The target is the self-protective colicin-like immunity protein from Paenibacillaceae.

Target sequence: MGERSPKDRLYWLLQLLKNNQINLSVFCDEFHITYDHDLEYDSLTAEEDKLFEELARTASRFSENADDHFMYPNVYTTSEEILKITSNIFNKLNIV

Starting antibody Fv, numbered sequentially along its heavy (H:) and light (L:) chains: VH: QVQLQQSGPRLVRPSQTLSLTCAISGDSINASKTYWSWIRQSPSRGLEWLGRTIVSTKIRNKYAVSVESRITVNPDTSRNQFTLQLNSVTPEDTALYYCARRSLDGNSRGVFDYWGQGTLVTVSS VL: QSALTQPASVSGSPGQSITISCTGTSSDVGLGKYVHWYQQHPDKAPKVLLYEVSKRPSGVSSRFSGSKSGNTASLTISGLQAEDQADYHCQSYDRILIYVFGGGTKLTVL

A model of the two together, with the target as the first chain:
């Protein structure tokens, strides 16, 4: 983990998710933290930036906790929203 | 050597806009590896992060949900400074306001390593 | 109220060791996220004391140490000195609040 660049870490997290090797909540947290707090944005292509920005924004508000959704309606994102966005990314960036 | 110098009004009336400026010396606002934040401190809520900007190929902002509808952080690369605007203030916005830096480089990665001197802003009728 | 819970105050005598706790939830402190500590003397801005749970920046005394277990991070100050009298804040990460801070602990050296 400490050897990967932030960009390589984003791709690695996507691969783990596609292959069902990471919990969705952990994925969202690690992806968002890497994109919003560790990434040098000039390392991304325009397409990568658009796709990763949307995912990071959505992931930052992800929760599977029903109490979060009940207490803060329309603030947290759902599993369905995340899976839809990541499926698009898998196709566009050829995640294996 | 990095210094953050704050300025702005210390008294604001309810429903008006709180505006503060943070001038940067010893660093550049458009360094693309540095996040520039506003944080406030009050007895009832302690330290509270409000939002940040980072200037790269474009300006990228992120705000705390609690103030997202009312806050704007604007970088000014020509003056090497950034501003806070908080609209529709109430007395609950009375606090000591800090600007702060968080750099991707350096030994204290991920922390707020340089802070402004603080500006106590009172929201009162 | 803050998202992270710290005791409001702690006291100790010179030479003693004290510990300040910072308790969050499984979605912040407990999710393996880093915890940072800041020291704040009166009328001054906070200053980084520890980062990434236990790492010390250059210039910070080895008397300051940190640990984390479950949902609780701890700051330990050994060999307490008068200049350690200050407020201490922990900080972690939350999906909604982004950067969350403890309410702060006032340390009094008697």
């Amino acid at each position: 983990m400490g050897e990967r660049s932030p960009k390589d870490r984003l791709y690695w997290l996507l691969q783990l998710l596609k292959n069902n090797q990471i919990n969705l909540s952990v994925f969202c947290d690690e992806f968002h933290i890497t994109y919003d707090h560790d990434l040098e944005y000039d390392s991304l292509t325009a397409e990568e930036d658009k796709l990763f920005e949307e995912l990071a924004r959505t992931a930052s508000r992800f929760s599977e906790n029903a109490d979060d959704h009940f207490m803060y309606p329309n603030v947290y994102t759902t599993s369905e929203e995340i899976l839809k966005i990541t499926s698009n990314i898998f196709n566009k960036l050829n995640i294996v | 050597q990095v210094q953050l110098q704050q300025s702005g009004p210390r008294l604001v009336r309810p429903s008006q806009t709180l505006s503060l400026t943070c001038a940067i010396s010893g660093d550049s606002i458009n360094a693309s590896k540095t996040y520039w934040s506003w944080i406030r401190q009050s007895p009832s809520r302690g330290l509270e992060w409000l939002g940040r900007t980072i200037v790269s190929t474009k300006i990228r902002n992120k705000y705390a949900v609690s103030v997202e509808s009312r806050i704007t952080v604007n970088p000014d690369t020509s003056r090497n400074q950034f501003t806070l605007q908080l609209n529709s203030v109430t007395p609950e916005d009375t606090a000591l306001y800090y600007c702060a830096r968080r750099s991707l480089d350096g030994n204290s990665r991920g922390v707020f390593d340089y802070w402004g001197q603080g500006t106590l802003v009172t929201v009162s009728s | 109220q803050s998202a992270l819970t710290q005791p409001a105050s702690v006291s100790g005598s010179p030479g003693q060791s004290i510990t300040i706790s910072c308790t969050g939830t499984s979605s912040d402190v407990g999710l393996g996220k880093y915890v940072h500590w800041y020291q704040q003397h009166p009328d001054k801005a906070p200053k980084v004391l520890l980062y990434e749970v236990s790492k010390r920046p250059s210039g910070v005394s080895s008397r300051f140490s940190g640990s984390k277990s479950g949902n609780t991070a701890s700051l330990t100050i050994s060999g307490l000195q008068a200049e350690d009298q200050a407020d201490y804040h922990c900080q972690s990460y939350d999906r909604i609040l982004i950067y969350v801070f403890g309410g702060g602990t006032k340390l009094t050296v008697l």

All structures and binding effects here are computed estimates that still need confirming by experiment.

Q: With Y to F at position H:35 and I to P at position L:96, does the antibody bind less or more avidly?

A: More avidly, by prediction, and this variant becomes the template. Without its hydroxyl, H:F35 cannot hydrogen-bond to the backbone of target D36, and it leaves D36 and H37 while staying against Y41. L:P96 rests on target R61, whereas the isoleucine lay against Y76, and neighbouring L:R95 gains a salt bridge to target D29. Proline may steady that loop, though either swap could be responsible.

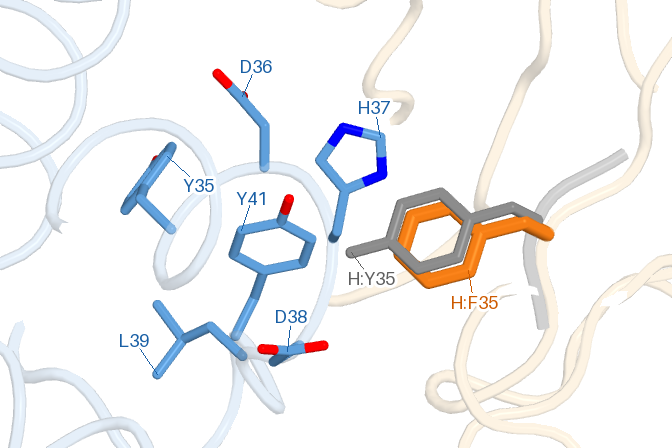
Y to F at position H:35, with the old side chain gray, the new one orange, and target residues including D36, H37 and Y41 blue. In every panel, a dashed line is a polar contact in that particular model; the discussion ignores those that don't recur across predictions.

Q: Is the antibody a worse binder after I to L at position H:54 and R to S at position H:60?

A: Yes, it is predicted to bind far worse, so the template stays. Both original side chains lie against target Y41, and H:R60 also hydrogen-bonds to target Y35 and pairs with D49. Serine lacks the reach and charge for that role, but the variant cannot be placed reliably, so its contacts are unknown.

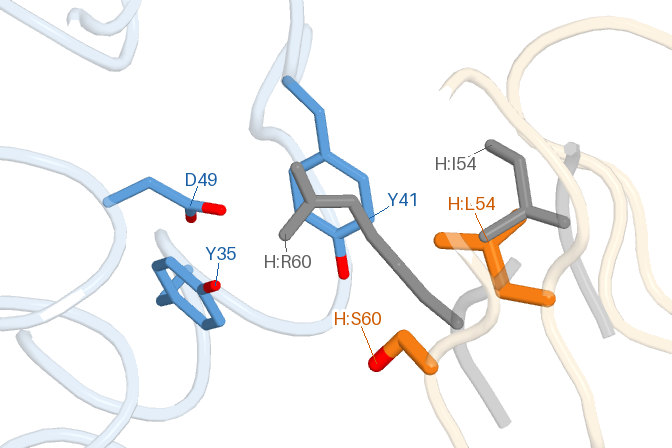
R to S at position H:60 and I to L at position H:54, beside target Y35, Y41 and D49.

Q: Are R to G at position L:95 and Y to S at position L:99 together positive, negative or null for affinity?

A: Strongly negative in the prediction, and neither is kept. In the template, L:R95 pairs with target D29, hydrogen-bonds to S25 and the F62 backbone, and lies along H32 and S60. L:Y99 touches and hydrogen-bonds to target H37. Such small replacements probably leave these sites empty, although no dependable structure emerges to show it.

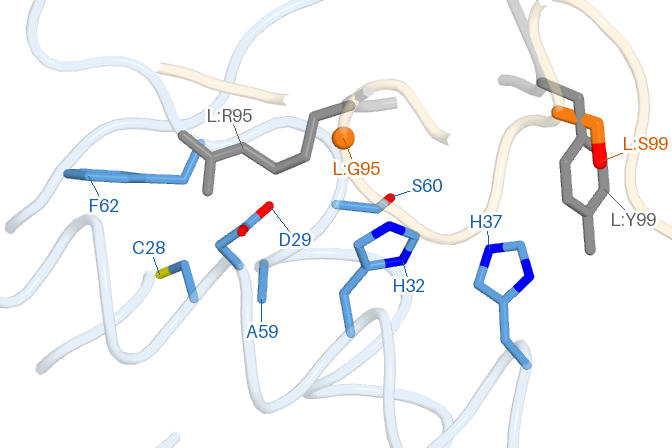
R to G at position L:95 and Y to S at position L:99, overlaid on the template's pose near target D29, H32, H37 and F62.

Q: Will V to L at position L:35 and D to S at position L:94 let the antibody engage the target more strongly?

A: Yes, more strongly as modelled, and both join the template. Neither position holds a steady target contact before or after. Nearby, L:Y34 settles against target I33 and H37, while L:K33 loses its salt bridge to target D29 and L:Y99 eases off H37. The benefit looks indirect, perhaps from reshaped loops or less negative charge facing an acidic surface.

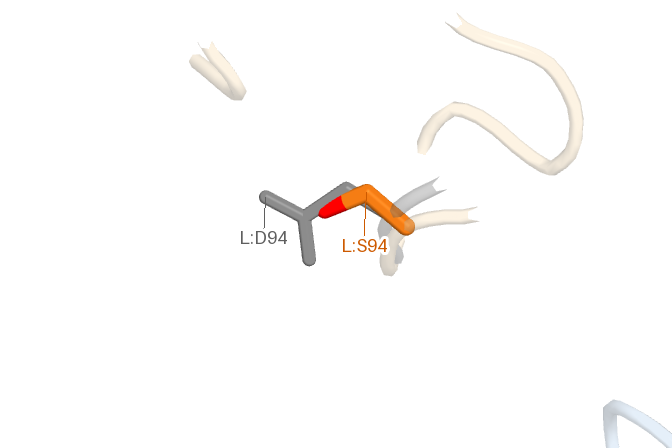
D to S at position L:94, with no target residue near enough to draw.

Q: Do R to T at position H:102 and R to K at position L:95 cost anything in binding?

A: Yes, a great deal of predicted binding is lost, and the template stands. H:T102 gives up arginine's contact with target H37, including the backbone hydrogen bond. L:K95 keeps the salt bridge to target D29 but none of the surrounding network. The antibody also shifts on the target, and this step cannot divide the blame.

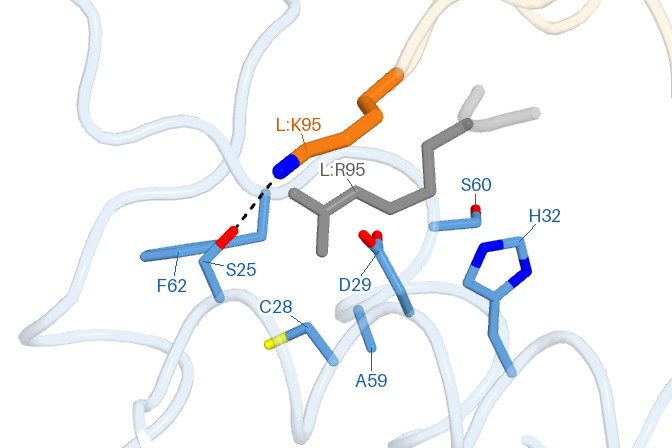
R to K at position L:95, among target S25, D29, H32 and F62.

Q: Would you expect R to V at position H:60 and R to K at position L:95 to loosen the antibody's hold?

A: Yes, the computed hold loosens sharply, and both are dropped. H:V60 still touches target Y41 but cannot make the polar links to Y35 and D49. L:K95 retains target D29, S60 and the F62 backbone, yet loses S25, C28 and H32. Keeping only part of what each arginine does appears insufficient.

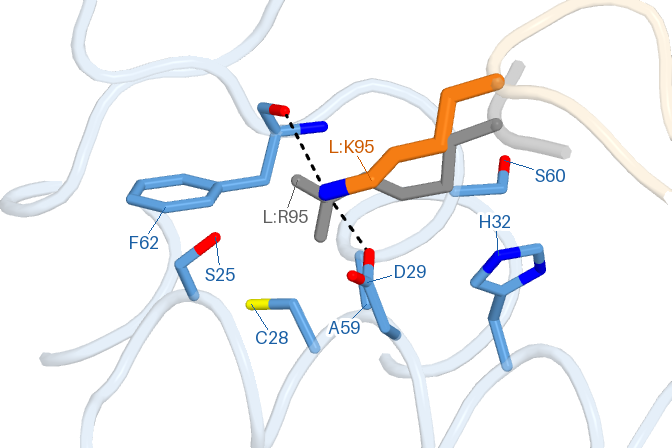
R to K at position L:95, with target S25, D29, S60 and F62.

Q: Does R to S at position H:60, by itself, make the antibody bind less or more avidly than the template?

A: Far less avidly, the prediction says, so arginine stays. H:S60 only grazes target E53, and the links to Y35, Y41 and D49 vanish. The damage spreads: H:F35 leaves target Y41, H:R52 releases the D36 backbone, and H:K58 parts from E53. This lone swap suggests that the long, charged side chain also holds its neighbours in place on the target.

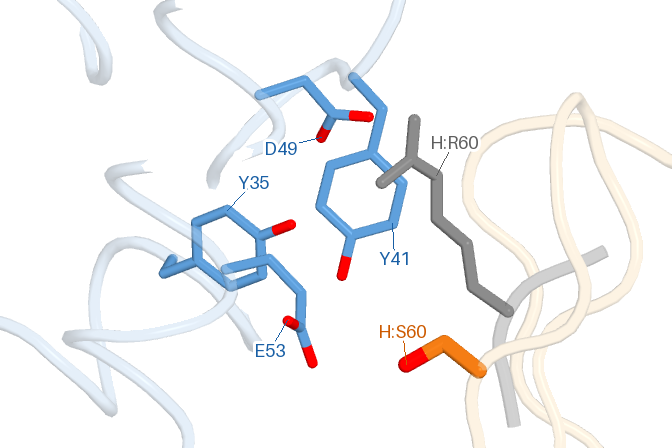
R to S at position H:60, near target Y35, Y41, D49 and E53.

Q: Is binding worse after F to R at position H:35 and R to S at position L:95?

A: Yes, modelled binding is worse, and the template is unchanged. H:R35 trades the ring contact with target Y41 for hydrogen bonds to the backbone of D36 and L39. L:S95 touches only target H32. The new bonds apparently fail to repay the losses, though the heavy-chain swap cannot be judged separately.

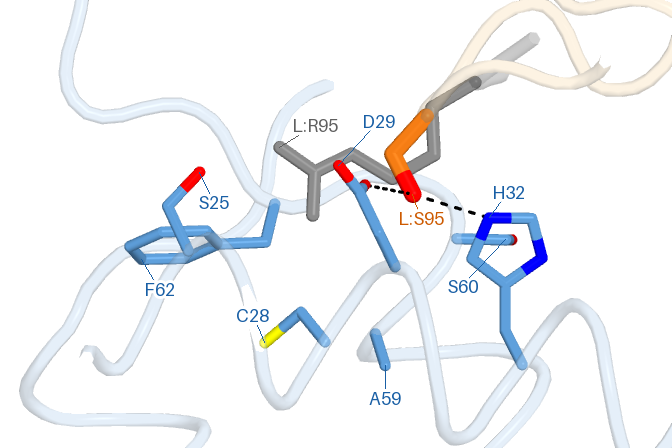
R to S at position L:95, facing target S25, D29, H32 and F62.

Q: How would you rate R to L at position H:102 for affinity: positive, negative or null?

A: Heavily negative, as computed, so it is discarded. Arginine lies against target H37 and hydrogen-bonds to its backbone, whereas leucine has no side-chain donor and finds no lasting contact. H:F35, H:R52 and H:K58 lose contacts too. New ones around target R61 and Y72 do not compensate, which suggests that H:R102 helps seat the heavy chain.

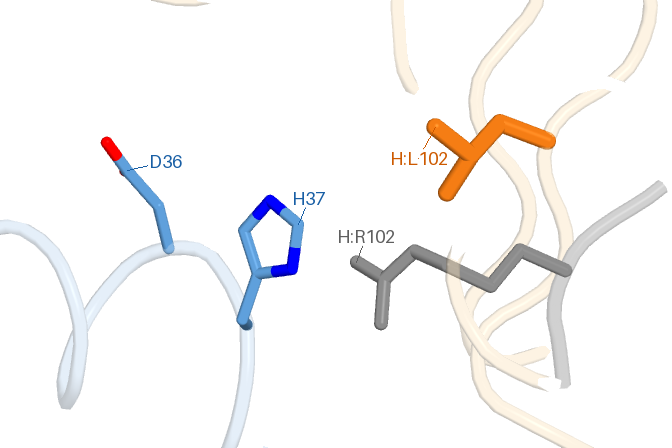
R to L at position H:102, beside target D36 and H37.

Q: Will S to T at position H:56 and Y to F at position L:34 strengthen engagement with the target?

A: No, it is expected to weaken, and neither is carried forward. H:T56 rests on target Y41, which serine only brushed. L:F34 keeps its ring against target I33 and H37 but loses the hydrogen bond to D38. The missing hydroxyl is a plausible cause, though this step does not isolate it.

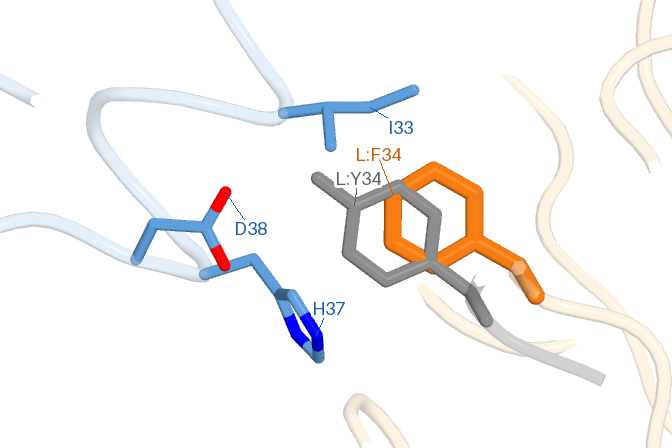
Y to F at position L:34, with target I33, H37 and D38.

Q: Is there a binding cost to S to K at position H:32 and Y to M at position L:93?

A: Yes, predicted binding falls, so the template remains. H:S32 hydrogen-bonds to target D42, while lysine finds no steady partner despite its complementary charge. L:M93 keeps target I33 and adds H37, a residue that L:Y99 also engages as L:Y34 leaves it. Either the lost hydrogen bond or this reshuffling could explain the decline.

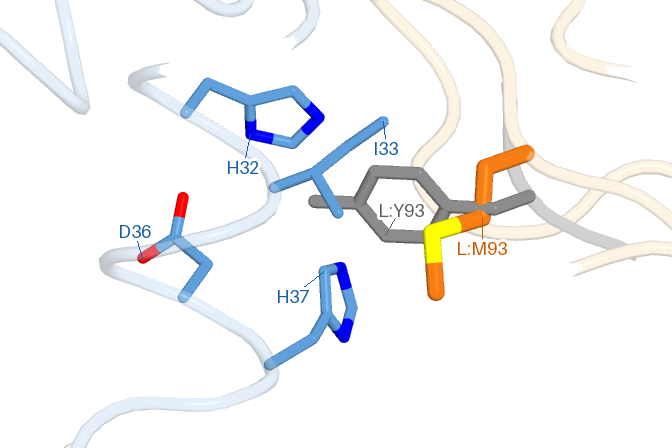
Y to M at position L:93, near target H32, I33, D36 and H37.

Q: Would you expect Y to K at position L:99 to loosen the hold on the target?

A: No, the modelled hold is about the same, and the template keeps tyrosine. By this step L:Y99 only skims target D36 and H37, and lysine likewise skims H37. There seems to be little to lose here, and the added charge finds no salt bridge.

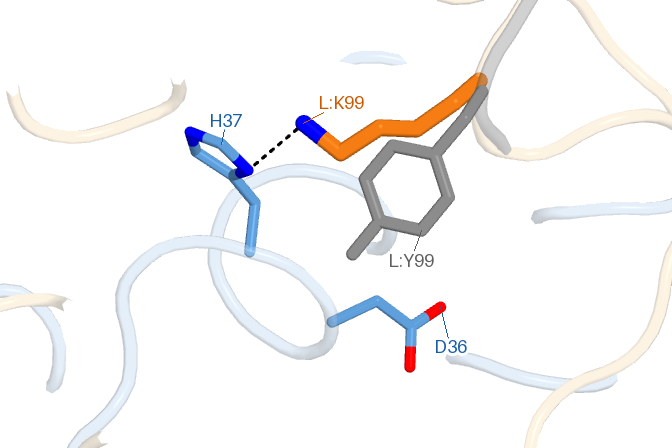
Y to K at position L:99, beside target D36 and H37.

Q: With R to Y at position H:109 and K to L at position L:33, is binding less or more avid?

A: Less avid, by prediction, and both are set aside. Each original residue sits at the fringe of target D38, and neither replacement makes a steady contact. H:R102 also loses its hydrogen bond to the target H37 backbone. Positive charges may help near this acidic patch even without close pairing.

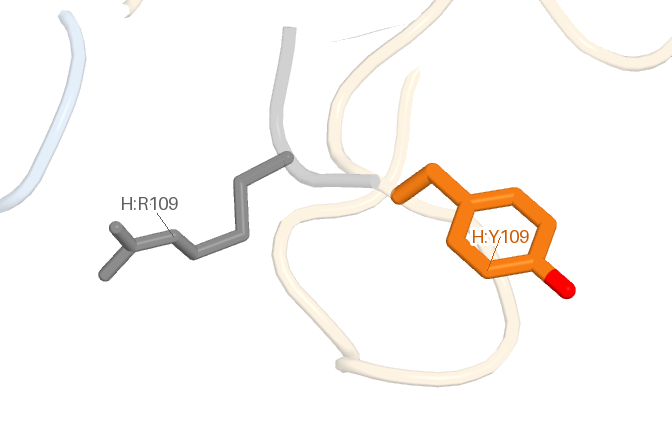
R to Y at position H:109, with the template overlaid on the new pose and no target residue close enough to show.

Q: Is the antibody a worse binder after R to Y at position H:109 alone?

A: Yes, it is computed to bind worse, so H:R109 stays. Its faint contact with target D38 disappears, and H:R52 and H:R102 lose their hydrogen bonds to the target backbone. This swap is thus harmful without its earlier partner, perhaps because the charge helps align the heavy chain along target D36 to D38.

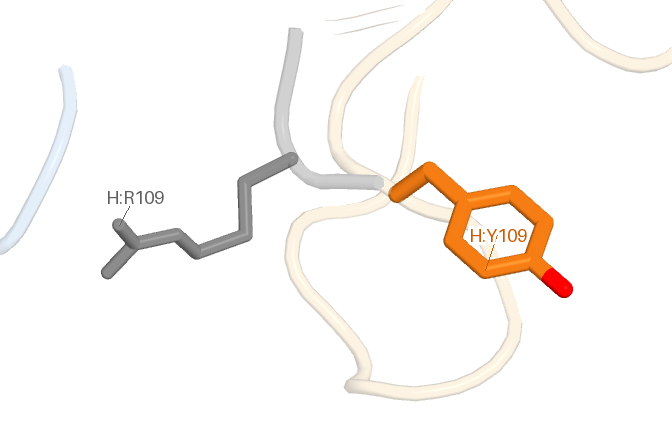
R to Y at position H:109 alone, with the template laid onto the new pose and no target residue within drawing range.

Q: Is I to S at position L:98 positive, negative or null for affinity?

A: Positive in the prediction, and it enters the template. Isoleucine presses a nonpolar side chain against charged target D36, which serine hardly reaches. L:Y93 now touches and hydrogen-bonds to D36, and H:K62 hydrogen-bonds to target H32, although L:P96 leaves target R61 and Y76 and H:R52 loses its backbone bond. The smaller residue probably makes room for better polar partners.

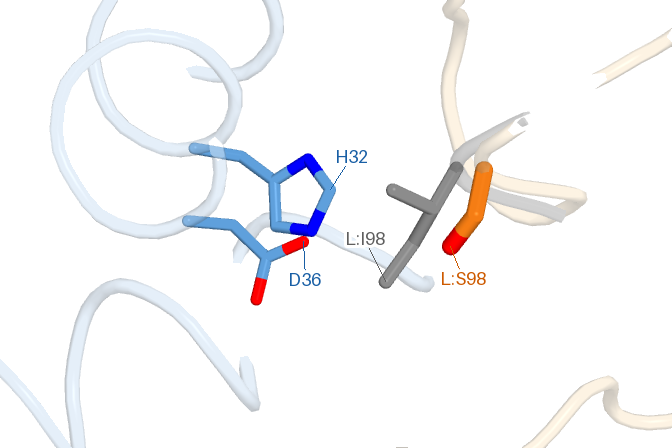
I to S at position L:98, near target H32 and D36.

The best design overall carries H:F35, L:L35, L:S94, L:P96 and L:S98. Its interface is modelled with confidence, and it is predicted to bind far better than the starting antibody.

Final sequence: VH: QVQLQQSGPRLVRPSQTLSLTCAISGDSINASKTFWSWIRQSPSRGLEWLGRTIVSTKIRNKYAVSVESRITVNPDTSRNQFTLQLNSVTPEDTALYYCARRSLDGNSRGVFDYWGQGTLVTVSS VL: QSALTQPASVSGSPGQSITISCTGTSSDVGLGKYLHWYQQHPDKAPKVLLYEVSKRPSGVSSRFSGSKSGNTASLTISGLQAEDQADYHCQSYSRPLSYVFGGGTKLTVL

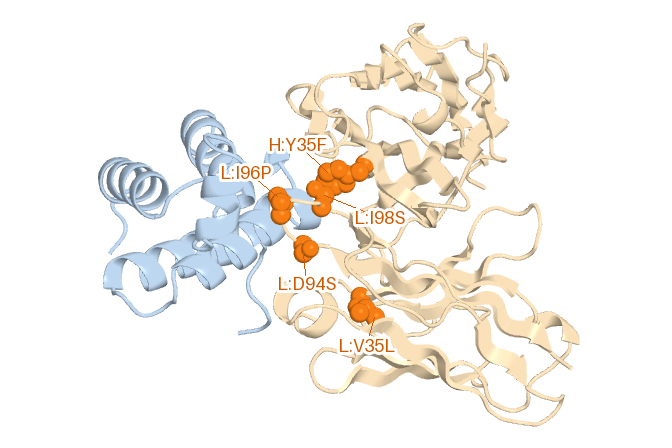
The whole final complex, with the target pale blue, the antibody pale orange, and side chains that differ from the start as orange spheres.

The predictions favor a binder that meets this acidic surface with well-placed positive side chains. The clearest cases are H:R60, spanning target Y41 and D49, and H:R102, holding target H37. L:R95 ties target D29 to a hydrogen-bond network reaching S25, A59 and F62. Every variant replacing it fares worse, even with lysine, though always alongside another swap. Further salt bridges join H:K33 to target E40, H:R52 and H:K62 to D36, H:K58 to E53, and L:K33 to D38.

Between the charges, the favored design sets nonpolar H:F35 and H:I54 against target Y41. L:Y34 and L:Y93 cover target I33 and H37 while hydrogen-bonding to D38 and D36, respectively. Small polar residues appear to suit H:32, opposite target D42, and L:98, beside target D36, whereas L:99 tolerates lysine.

The predictions argue against shortening the key arginines, trading the charge at H:109 for tyrosine, or crowding target D36 with a nonpolar side chain. They also suggest checking each swap's neighbours, since a residue that scarcely meets the target can change how the others sit.